User: The target is fruit fly acylphosphatase-2: MGIPDIRLLVTLDFEVYGHVQGLNLTKDTRDRCTKAGITGWVKNSKQGTIVGKMQGPKEEVDKLIAWLSSEGSPGCQIDRCDVRNVGNLSRLDYKDFAIRF
The starting antibody Fv is: VH: DVQLQESGPSLVKPSQTLSLTCSVTGDPNLLKSWSWIRKFPGNRLEYMGYVLPFLLARYNPSLKSRISITRDTSKNQYYLDLNSVTTEDTATYYCANFKLAYWGQGTLVTVSA VL: DIVLTQSPATLSVTPGNSVSLSCRASQSIKKNLHWYQQKSHESPRLLIKYADELVSGIPSRFRGRGRGTRFRLSINSVETEDFGMYFCQQSKNGQFTFGGGTKLEIK

This is the structural model for those sequences.
């Protein structure tokens, strides 16, 4: 990187499988995303997964996906983190990162 | 269902670069973190590293100076490059998903003069 | 670096008898220990995840247990299809390592 000023912004949808609900994963995801400048949302699904959307700087989104794919919050046992609808953005579609119900 | 298939040369000369491709089918809209693993003669398995959805990679420290794992999202392909190989790099090479639940069939690469 | 030590290196058993394979970690990995089977000319097959969770489609004669640094894989009433290599693998902090394997062979 020798080019100043413009960060690549990306968007993706995610779904985390395993023993992942009831362990503060949605809260920890919101907190981590907020600190990283990632916007979007996360929620518990009726199927027992957590699902959401992330938008933000490419490297920060990769770090979030790495965490969701490996350990998650204390007590989580992650089976996999599915990612879809990946794309580039010129600007963020959300103002913050929120937990949805 | 996800299916993984390794491809590349079966014979590589010492000092050359070993280059392999992992082709992923069955889930074309899912971008996942993908892993490379190898099995040496004598049944020892070694985790080599993985690549994240946006090209950030993590490598086994023992390979860090020689390894590159990359991908082409438009082709659903993942690549392993291992530089400066020696006969000690002779192994069966596998690609797998990040959590190592789904593995390719493996491809034997022999490094020999 | 987390080292996994598997014992024994080779285990000979008559079909119908039960066996137990050991995996020891050099430091606590909590329950981040997974078991694989690999038969000749096949890819590794995940049997047990997170120390004791049987993977869907794996026969119930396989059972995992343990936490921390000591883990075991048990096979009740070994069948002829069970012979092959068994590996443990740890996943703590996303840095994966494998044990050296146990060869299960017919007596």
């Amino acid at each position: 990187m020798g080019i100043p000023d413009i960060r690549l912004l990306v968007t993706l949808d995610f779904e985390v499988y395993g023993h992942v609900q009831g362990l503060n994963l949605t809260k920890d995801t919101r907190d981590r995303c907020t600190k990283a400048g990632i916007t979007g949302w996360v929620k518990n699904s009726k199927q027992g997964t957590i699902v959401g959307k992330m938008q933000g700087p490419k490297e920060e989104v990769d770090k979030l996906i790495a965490w969701l794919s490996s350990e998650g919050s204390p007590g989580c046992q992650i089976d996999r983190c599915d990612v879809r609808n990946v794309g580039n953005l010129s600007r963020l579609d959300y103002k913050d990162f929120a937990i949805r119900f | 269902d996800v299916q993984l298939q390794e491809s590349g040369p079966s014979l590589v000369k010492p000092s050359q670069t070993l280059s392999l491709t992992c082709s992923v089918t069955g889930d074309p809209n899912l971008l996942k973190s993908w892993s490379w693993i190898r099995k040496f003669p004598g049944n020892r398995l070694e985790y080599m590293g993985y690549v994240l959805p946006f090209l950030l990679a993590r490598y086994n420290p023992s390979l860090k100076s020689r390894i590159s794992i990359t991908r082409d999202t438009s082709k659903n392909q993942y690549y392993l490059d291992l530089n400066s190989v020696t006969t000690e790099d002779t192994a069966t090479y596998y690609c797998a998903n990040f959590k190592l639940a789904y593995w390719g069939q493996g491809t034997l690469v022999t490094v020999s003069a | 670096d987390i080292v996994l030590t598997q014992s024994p290196a080779t285990l000979s058993v008559t079909p119908g008898n039960s066996v137990s394979l050991s995996c020891r970690a050099s430091q606590s990995i909590k329950k981040n220990l997974h078991w694989y089977q690999q038969k000749s000319h096949e890819s590794p097959r995940l049997l047990i995840k997170y120390a004791d969770e049987l993977v869907s489609g794996i026969p119930s004669r396989f059972r995992g247990r343990g936490r921390g640094t000591r883990f075991r894989l048990s096979i009740n009433s070994v069948e002829t299809e069970d012979f092959g290599m068994y590996f443990c693998q740890q996943s703590k902090n996303g840095q994966f390592t494998f044990g050296g394997g146990t060869k299960l062979e017919i007596k």
Where do they meet?

Advisor: The site spans a target helix around Asp62, a strand from Ile78 to Arg84, and nearby residues. Antibody residues carry H: or L: for the heavy or light chain, target residues have no prefix, and numbering is sequential along each chain. All structures and outcomes here are computed, not measured. Each design is compared with the reference, the best so far.

User: What does H:Leu52Ile do?

Advisor: It is predicted to impair binding greatly. Leucine rests against Asp62 and Ala66, while isoleucine yields no reliable pose. Branching nearer the backbone may fit poorly against this helix.

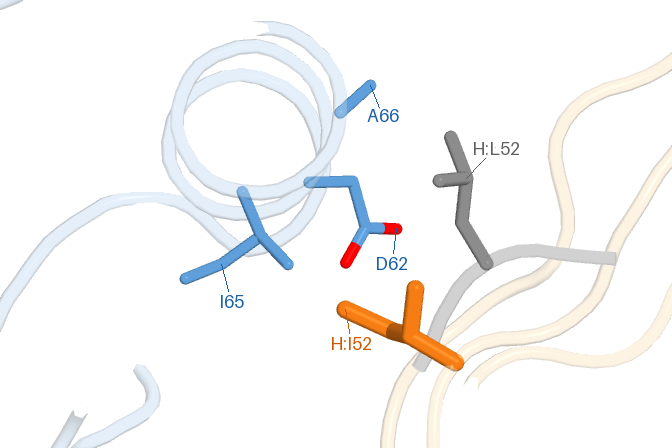
H:Leu52Ile near Asp62, Ile65 and Ala66, with the old side chain gray, the new one orange and target residues blue. Throughout, dashed lines are the polar contacts of just the one model drawn; the text goes by what most predictions agree on, which may be fewer bonds.

User: And H:Leu30Trp/H:Leu52Val/L:Lys49Asp?

Advisor: This design ranks far lower, and the model cannot place it confidently. H:Leu30 normally lies against Asp82 and Arg84, and L:Lys49 forms a salt bridge with Asp79. Aspartate could repel Asp79, and valine branches like isoleucine, but the effects cannot be separated.

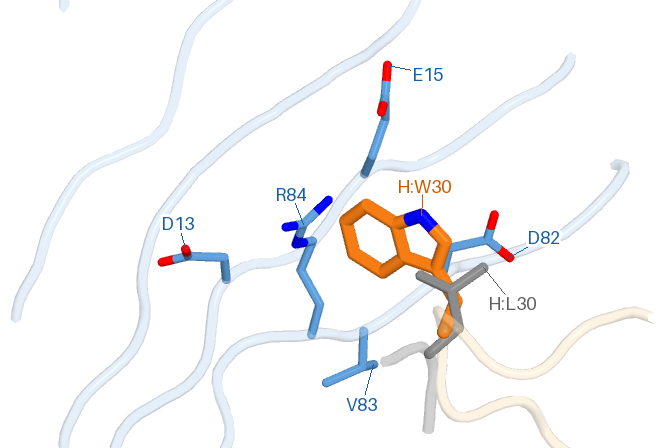
H:Leu30Trp near Asp82, Val83 and Arg84.

User: What about H:Phe54Gln/H:Leu55Arg/H:Leu56Arg?

Advisor: It is predicted to bind far worse, with no dependable pose. H:Phe54 sits among Val10, Leu12, Val61 and Val86, while both leucines lie by Asp62. Making this greasy loop polar plausibly costs its fit, though no single swap can be blamed.

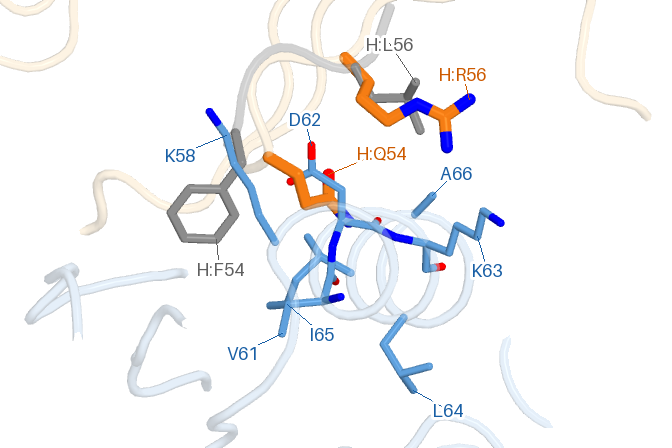
H:Phe54Gln and H:Leu56Arg laid onto the reference pose, near Lys58, Val61, Asp62 and Ala66.

User: How does L:Tyr50Asp fare?

Advisor: It is far less likely to bind, by the model, which finds no convincing arrangement. Tyrosine covers Gln77 and Ile78 and hydrogen-bonds to the Ile78 backbone. Aspartate probably lacks the reach, and brings negative charge near Asp79.

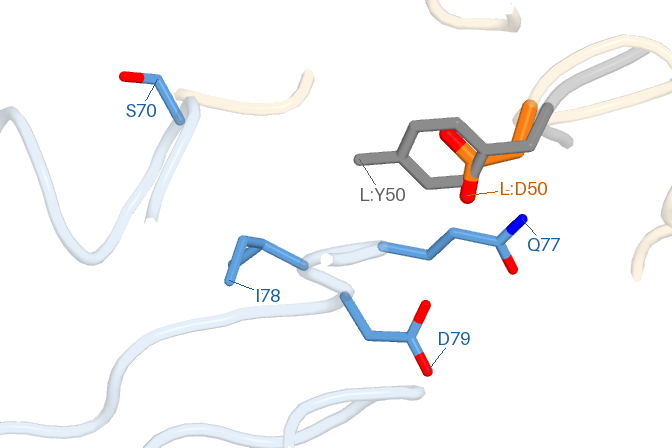
L:Tyr50Asp near Gln77, Ile78 and Asp79.

User: What happens with H:Phe54Glu?

Advisor: Predicted binding is far weaker, and the pose is uncertain. The swap would put a carboxylate into the ring's hydrophobic pocket, beside Asp62, so burying the charge and repelling that acid are both likely costs.

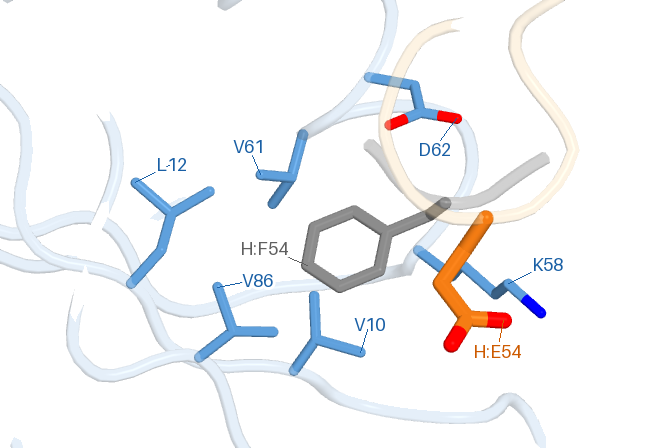
H:Phe54Glu laid onto the reference pose, among Val10, Leu12, Val61, Asp62 and Val86.

User: And H:Asn29His?

Advisor: It ranks lower. Asparagine only grazes Val83 and Arg84, and histidine grazes just Arg84. Such faint contacts do not explain the drop.

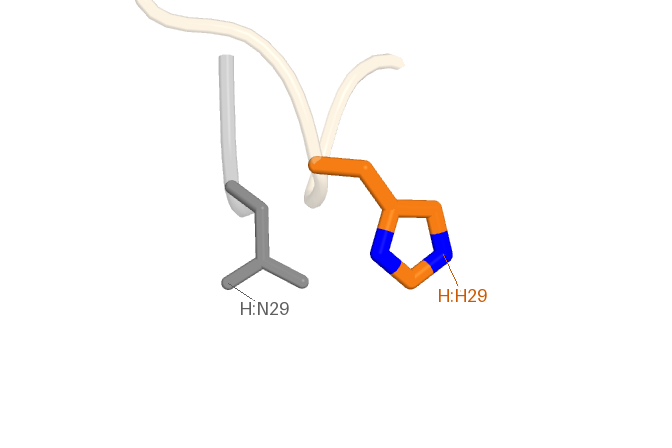
H:Asn29His, with no target residue close enough to draw.

User: What does L:Tyr50Ile do?

Advisor: It is predicted to bind more weakly. Isoleucine still touches Gln77 but loses both the packing and the hydrogen bond with Ile78. Taken with the aspartate result, this suggests that tyrosine's long ring and hydroxyl suit the spot.

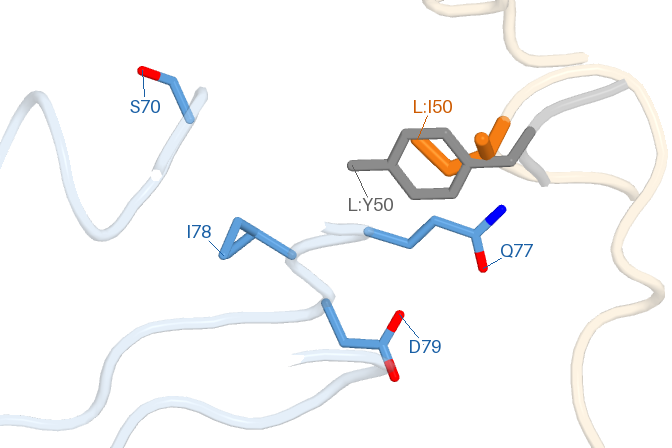
L:Tyr50Ile near Gln77, Ile78 and Asp79.

User: How about H:Leu31Phe?

Advisor: It ranks about the same, so the reference stays. Phenylalanine keeps the Val86 contact but loses the backbone hydrogen bond with Val83, and H:Leu30 leaves Asp82 and Arg84. H:Asn29 now bonds to the Val83 backbone, perhaps compensating.

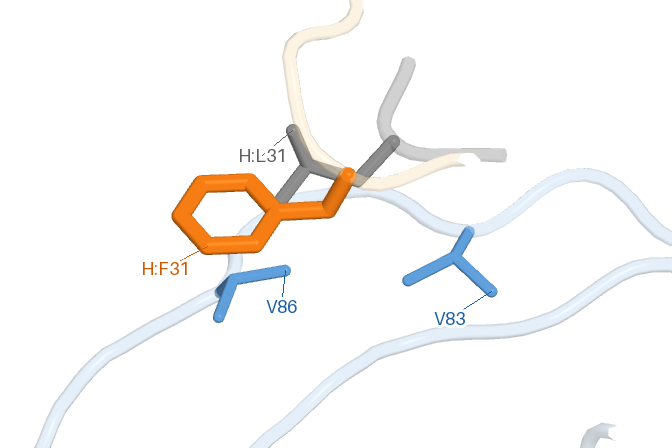
H:Leu31Phe near Val83 and Val86.

User: And H:Lys32Arg?

Advisor: This swap is predicted to improve binding and joins the reference. Lysine merely brushes Cys81 and Asp82, whereas arginine forms a salt bridge with Asp82. Its longer reach seems to outweigh the nearby positive charge of Arg80. H:Lys99 also settles against Ser70 and Ile78.

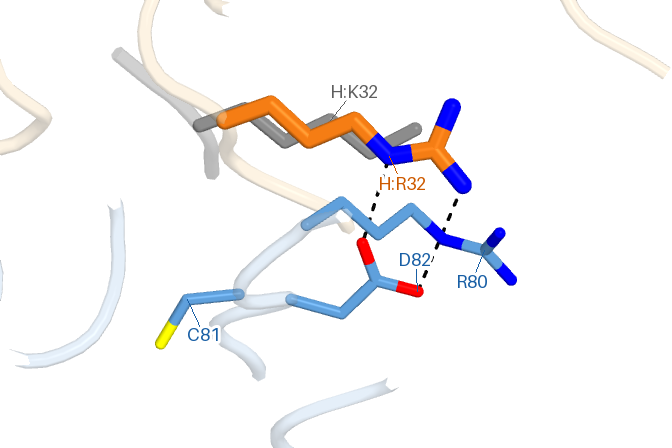
H:Lys32Arg near Arg80, Cys81 and Asp82.

User: What comes of H:Leu31Arg?

Advisor: The design is predicted to bind worse. Arginine keeps the backbone hydrogen bond with Val83 but loses leucine's packing against Val83 and Val86. Those valines may favor a nonpolar neighbor in this setting.

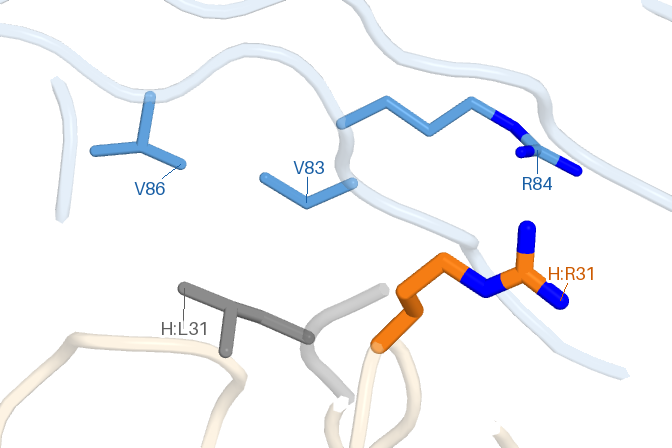
H:Leu31Arg near Val83, Arg84 and Val86.

User: What about H:Arg58Tyr?

Advisor: Predicted binding hardly changes, and the swap is not kept. Neither residue touches the target consistently. H:Leu55 gains contacts with Lys58 and Asp62, and H:Leu56 with Lys63, while H:Lys99 loses its packing against Ser70.

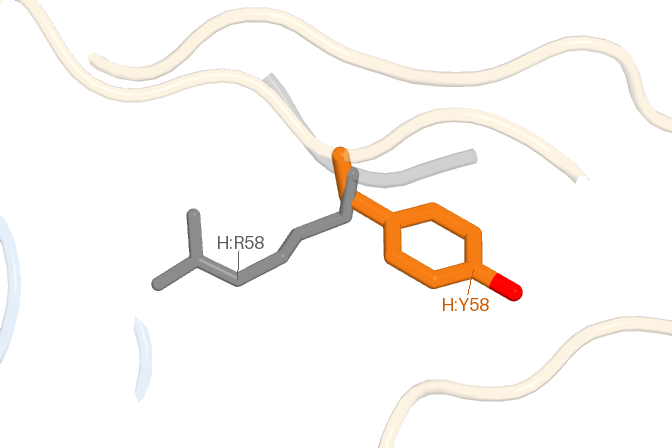
H:Arg58Tyr, with no target residue within drawing range.

User: And H:Phe98Tyr?

Advisor: It ranks level with the reference, which stays. Both rings lie against Ser69 and Ser70, and the added hydroxyl finds no evident partner.

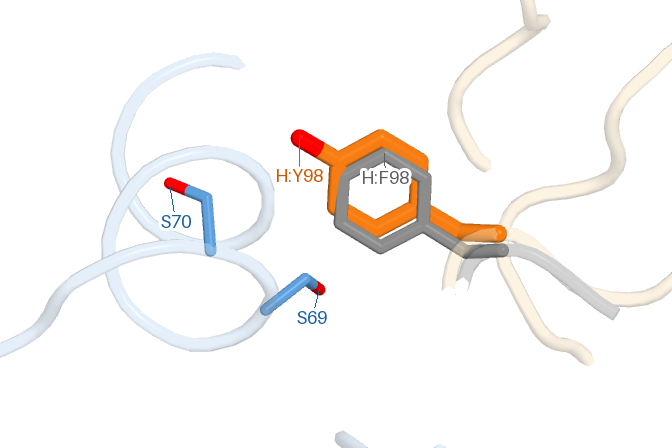
H:Phe98Tyr beside Ser69 and Ser70.

User: How does H:Phe54Leu fare?

Advisor: It is predicted to bind more tightly and becomes the reference. Leucine gives up Val10 but keeps Leu12, Lys58, Val61, Asp62 and Val86, along with the backbone hydrogen bond to Asp62. H:Pro53 now reaches Val83 and L:Gly94 bonds to Ser70, although H:Lys99 leaves Ile78. A smaller side chain that is still hydrophobic may seat the loop better.

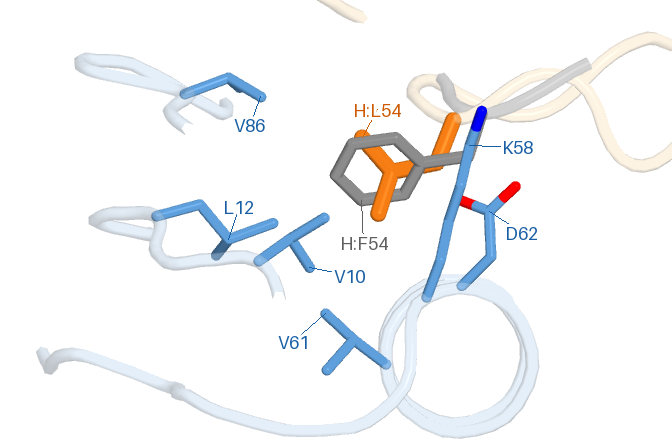
H:Phe54Leu among Val10, Leu12, Lys58, Val61, Asp62 and Val86.

User: What does H:Leu31Asn do?

Advisor: It is predicted to impair binding. Asparagine touches Val83 and Val86 but loses the backbone hydrogen bond with Val83, whose backbone bonds to H:Asn29 instead. H:Leu30 loses its contacts, and the salt bridge from H:Asp27 to Arg84 breaks. Phenylalanine tolerates a similar shift, so polarity beside the valines may contribute.

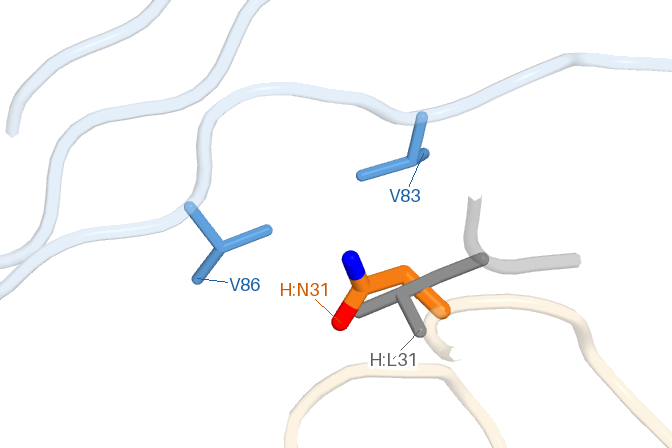
H:Leu31Asn near Val83 and Val86.

User: And H:Leu30Phe/H:Pro53Thr/L:Glu53Leu?

Advisor: This design ranks far lower. H:Phe30 loses Arg84 and only skims Asp82, H:Thr53 keeps Val83 but loses Ile65, and L:Leu53 trades a hydrogen bond with His19 for contact with Gln77. H:Leu52 also leaves Ala66, and the Arg84 salt bridge goes. The losses are widespread and cannot be pinned on one swap.

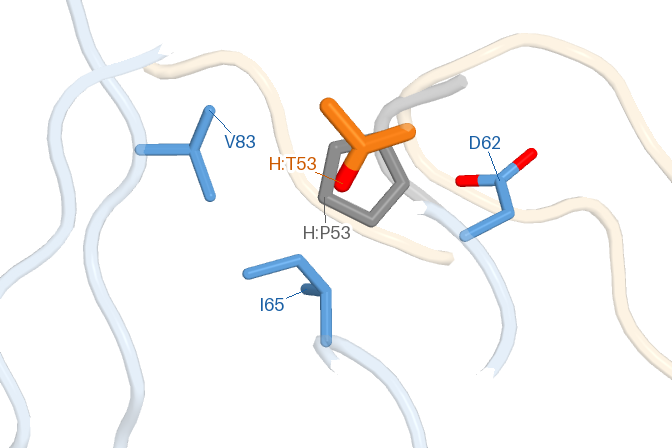
H:Pro53Thr near Asp62, Ile65 and Val83.

User: What about H:Leu30Ile/H:Arg32Gln/L:Glu53Thr?

Advisor: It is predicted to bind about as well, and the reference stays. H:Ile30 preserves the Asp82 and Arg84 contacts. H:Gln32 replaces the Asp82 salt bridge with a hydrogen bond while removing the like charge near Arg80, possibly an even trade. L:Thr53 loses His19, and L:Gly94 loses Ser70.

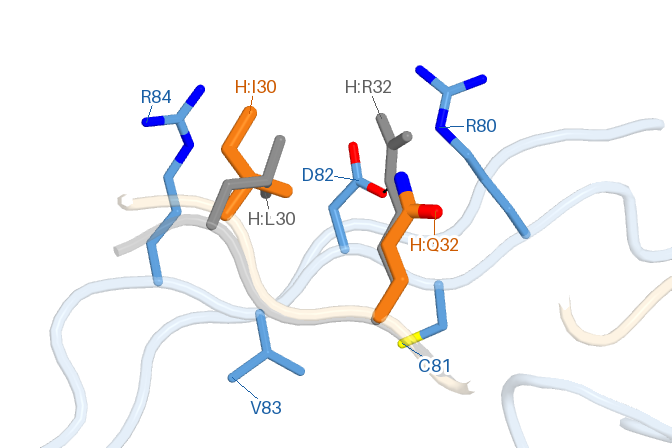
H:Leu30Ile and H:Arg32Gln near Arg80, Asp82 and Arg84.

User: How does H:Leu30Ile/H:Leu31Arg/H:Leu55Gly do?

Advisor: It ranks higher, and all three swaps enter the reference. H:Ile30 keeps leucine's contacts, H:Arg31 keeps the Val83 backbone bond while its packing moves to Val86, and H:Gly55 still bonds to Asp62 through its backbone. The H:Asp27 salt bridge and L:Gly94 bond disappear, so contacts do not explain the gain. H:Leu31Arg alone ranks lower on an earlier reference, so its effect may depend on its neighbors, or the other swaps may offset it.

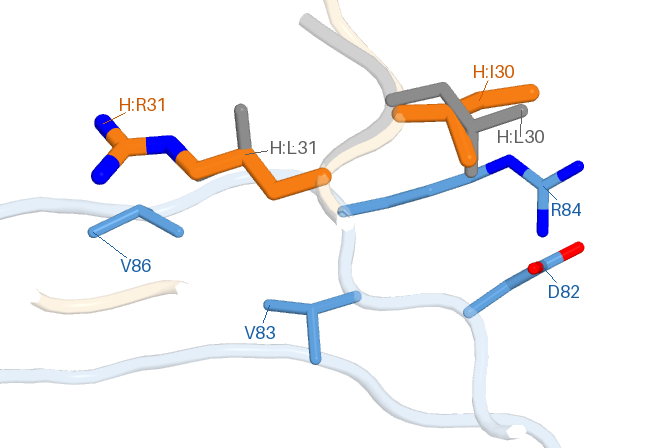
H:Leu31Arg and H:Leu30Ile near Asp82, Val83, Arg84 and Val86.

User: And H:Phe98Leu?

Advisor: Predicted binding is much the same, so phenylalanine stays. Leucine touches Ser69 but not Ser70, and L:Asn93 loses its backbone hydrogen bond to Glu71. An aromatic ring appears dispensable here.

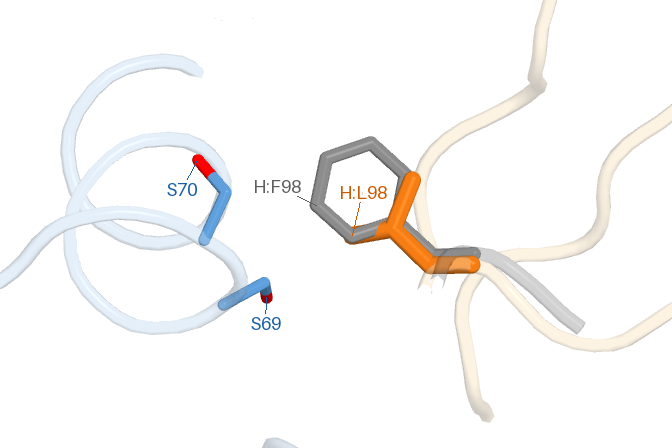
H:Phe98Leu beside Ser69 and Ser70.

User: Which design is best overall?

Advisor: The one carrying H:Leu30Ile/H:Leu31Arg/H:Lys32Arg/H:Phe54Leu/H:Leu55Gly. It is predicted to bind far better than the start, with a confidently modelled interface.
Its sequence is: VH: DVQLQESGPSLVKPSQTLSLTCSVTGDPNIRRSWSWIRKFPGNRLEYMGYVLPLGLARYNPSLKSRISITRDTSKNQYYLDLNSVTTEDTATYYCANFKLAYWGQGTLVTVSA VL: DIVLTQSPATLSVTPGNSVSLSCRASQSIKKNLHWYQQKSHESPRLLIKYADELVSGIPSRFRGRGRGTRFRLSINSVETEDFGMYFCQQSKNGQFTFGGGTKLEIK

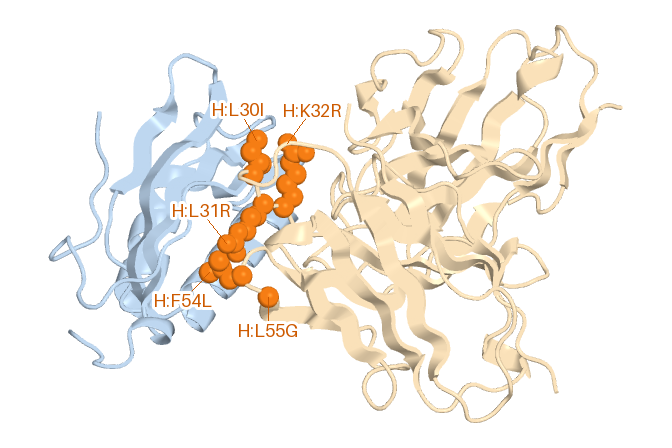
The whole final complex, with the target pale blue, the antibody pale orange and side chains that differ from the start as orange spheres.

User: What does this target want from a binder?

Advisor: The predictions favor a hydrophobic side chain at H:54, leucine over phenylalanine, in the pocket around Leu12, Val61 and Val86. They favor leucine at H:52 against the helix, and the best design keeps H:Pro53 beside Ile65 and backbone hydrogen bonds from H:54 through H:56 to Asp62.

Along the strand, they favor leucine or isoleucine at H:30, arginine over lysine at H:32 for Asp82, and tyrosine at L:50 for Ile78. The best design also retains the H:31 backbone bond with Val83 and the L:Lys49 salt bridge with Asp79. H:58 and H:98 tolerate the swaps tried.

The predictions argue against acids at H:54 or L:50, isoleucine at H:52 or L:50, histidine at H:29, and arginine or asparagine as a lone swap at H:31. Aromatics at H:30 are suspect too, though they appear only alongside other swaps.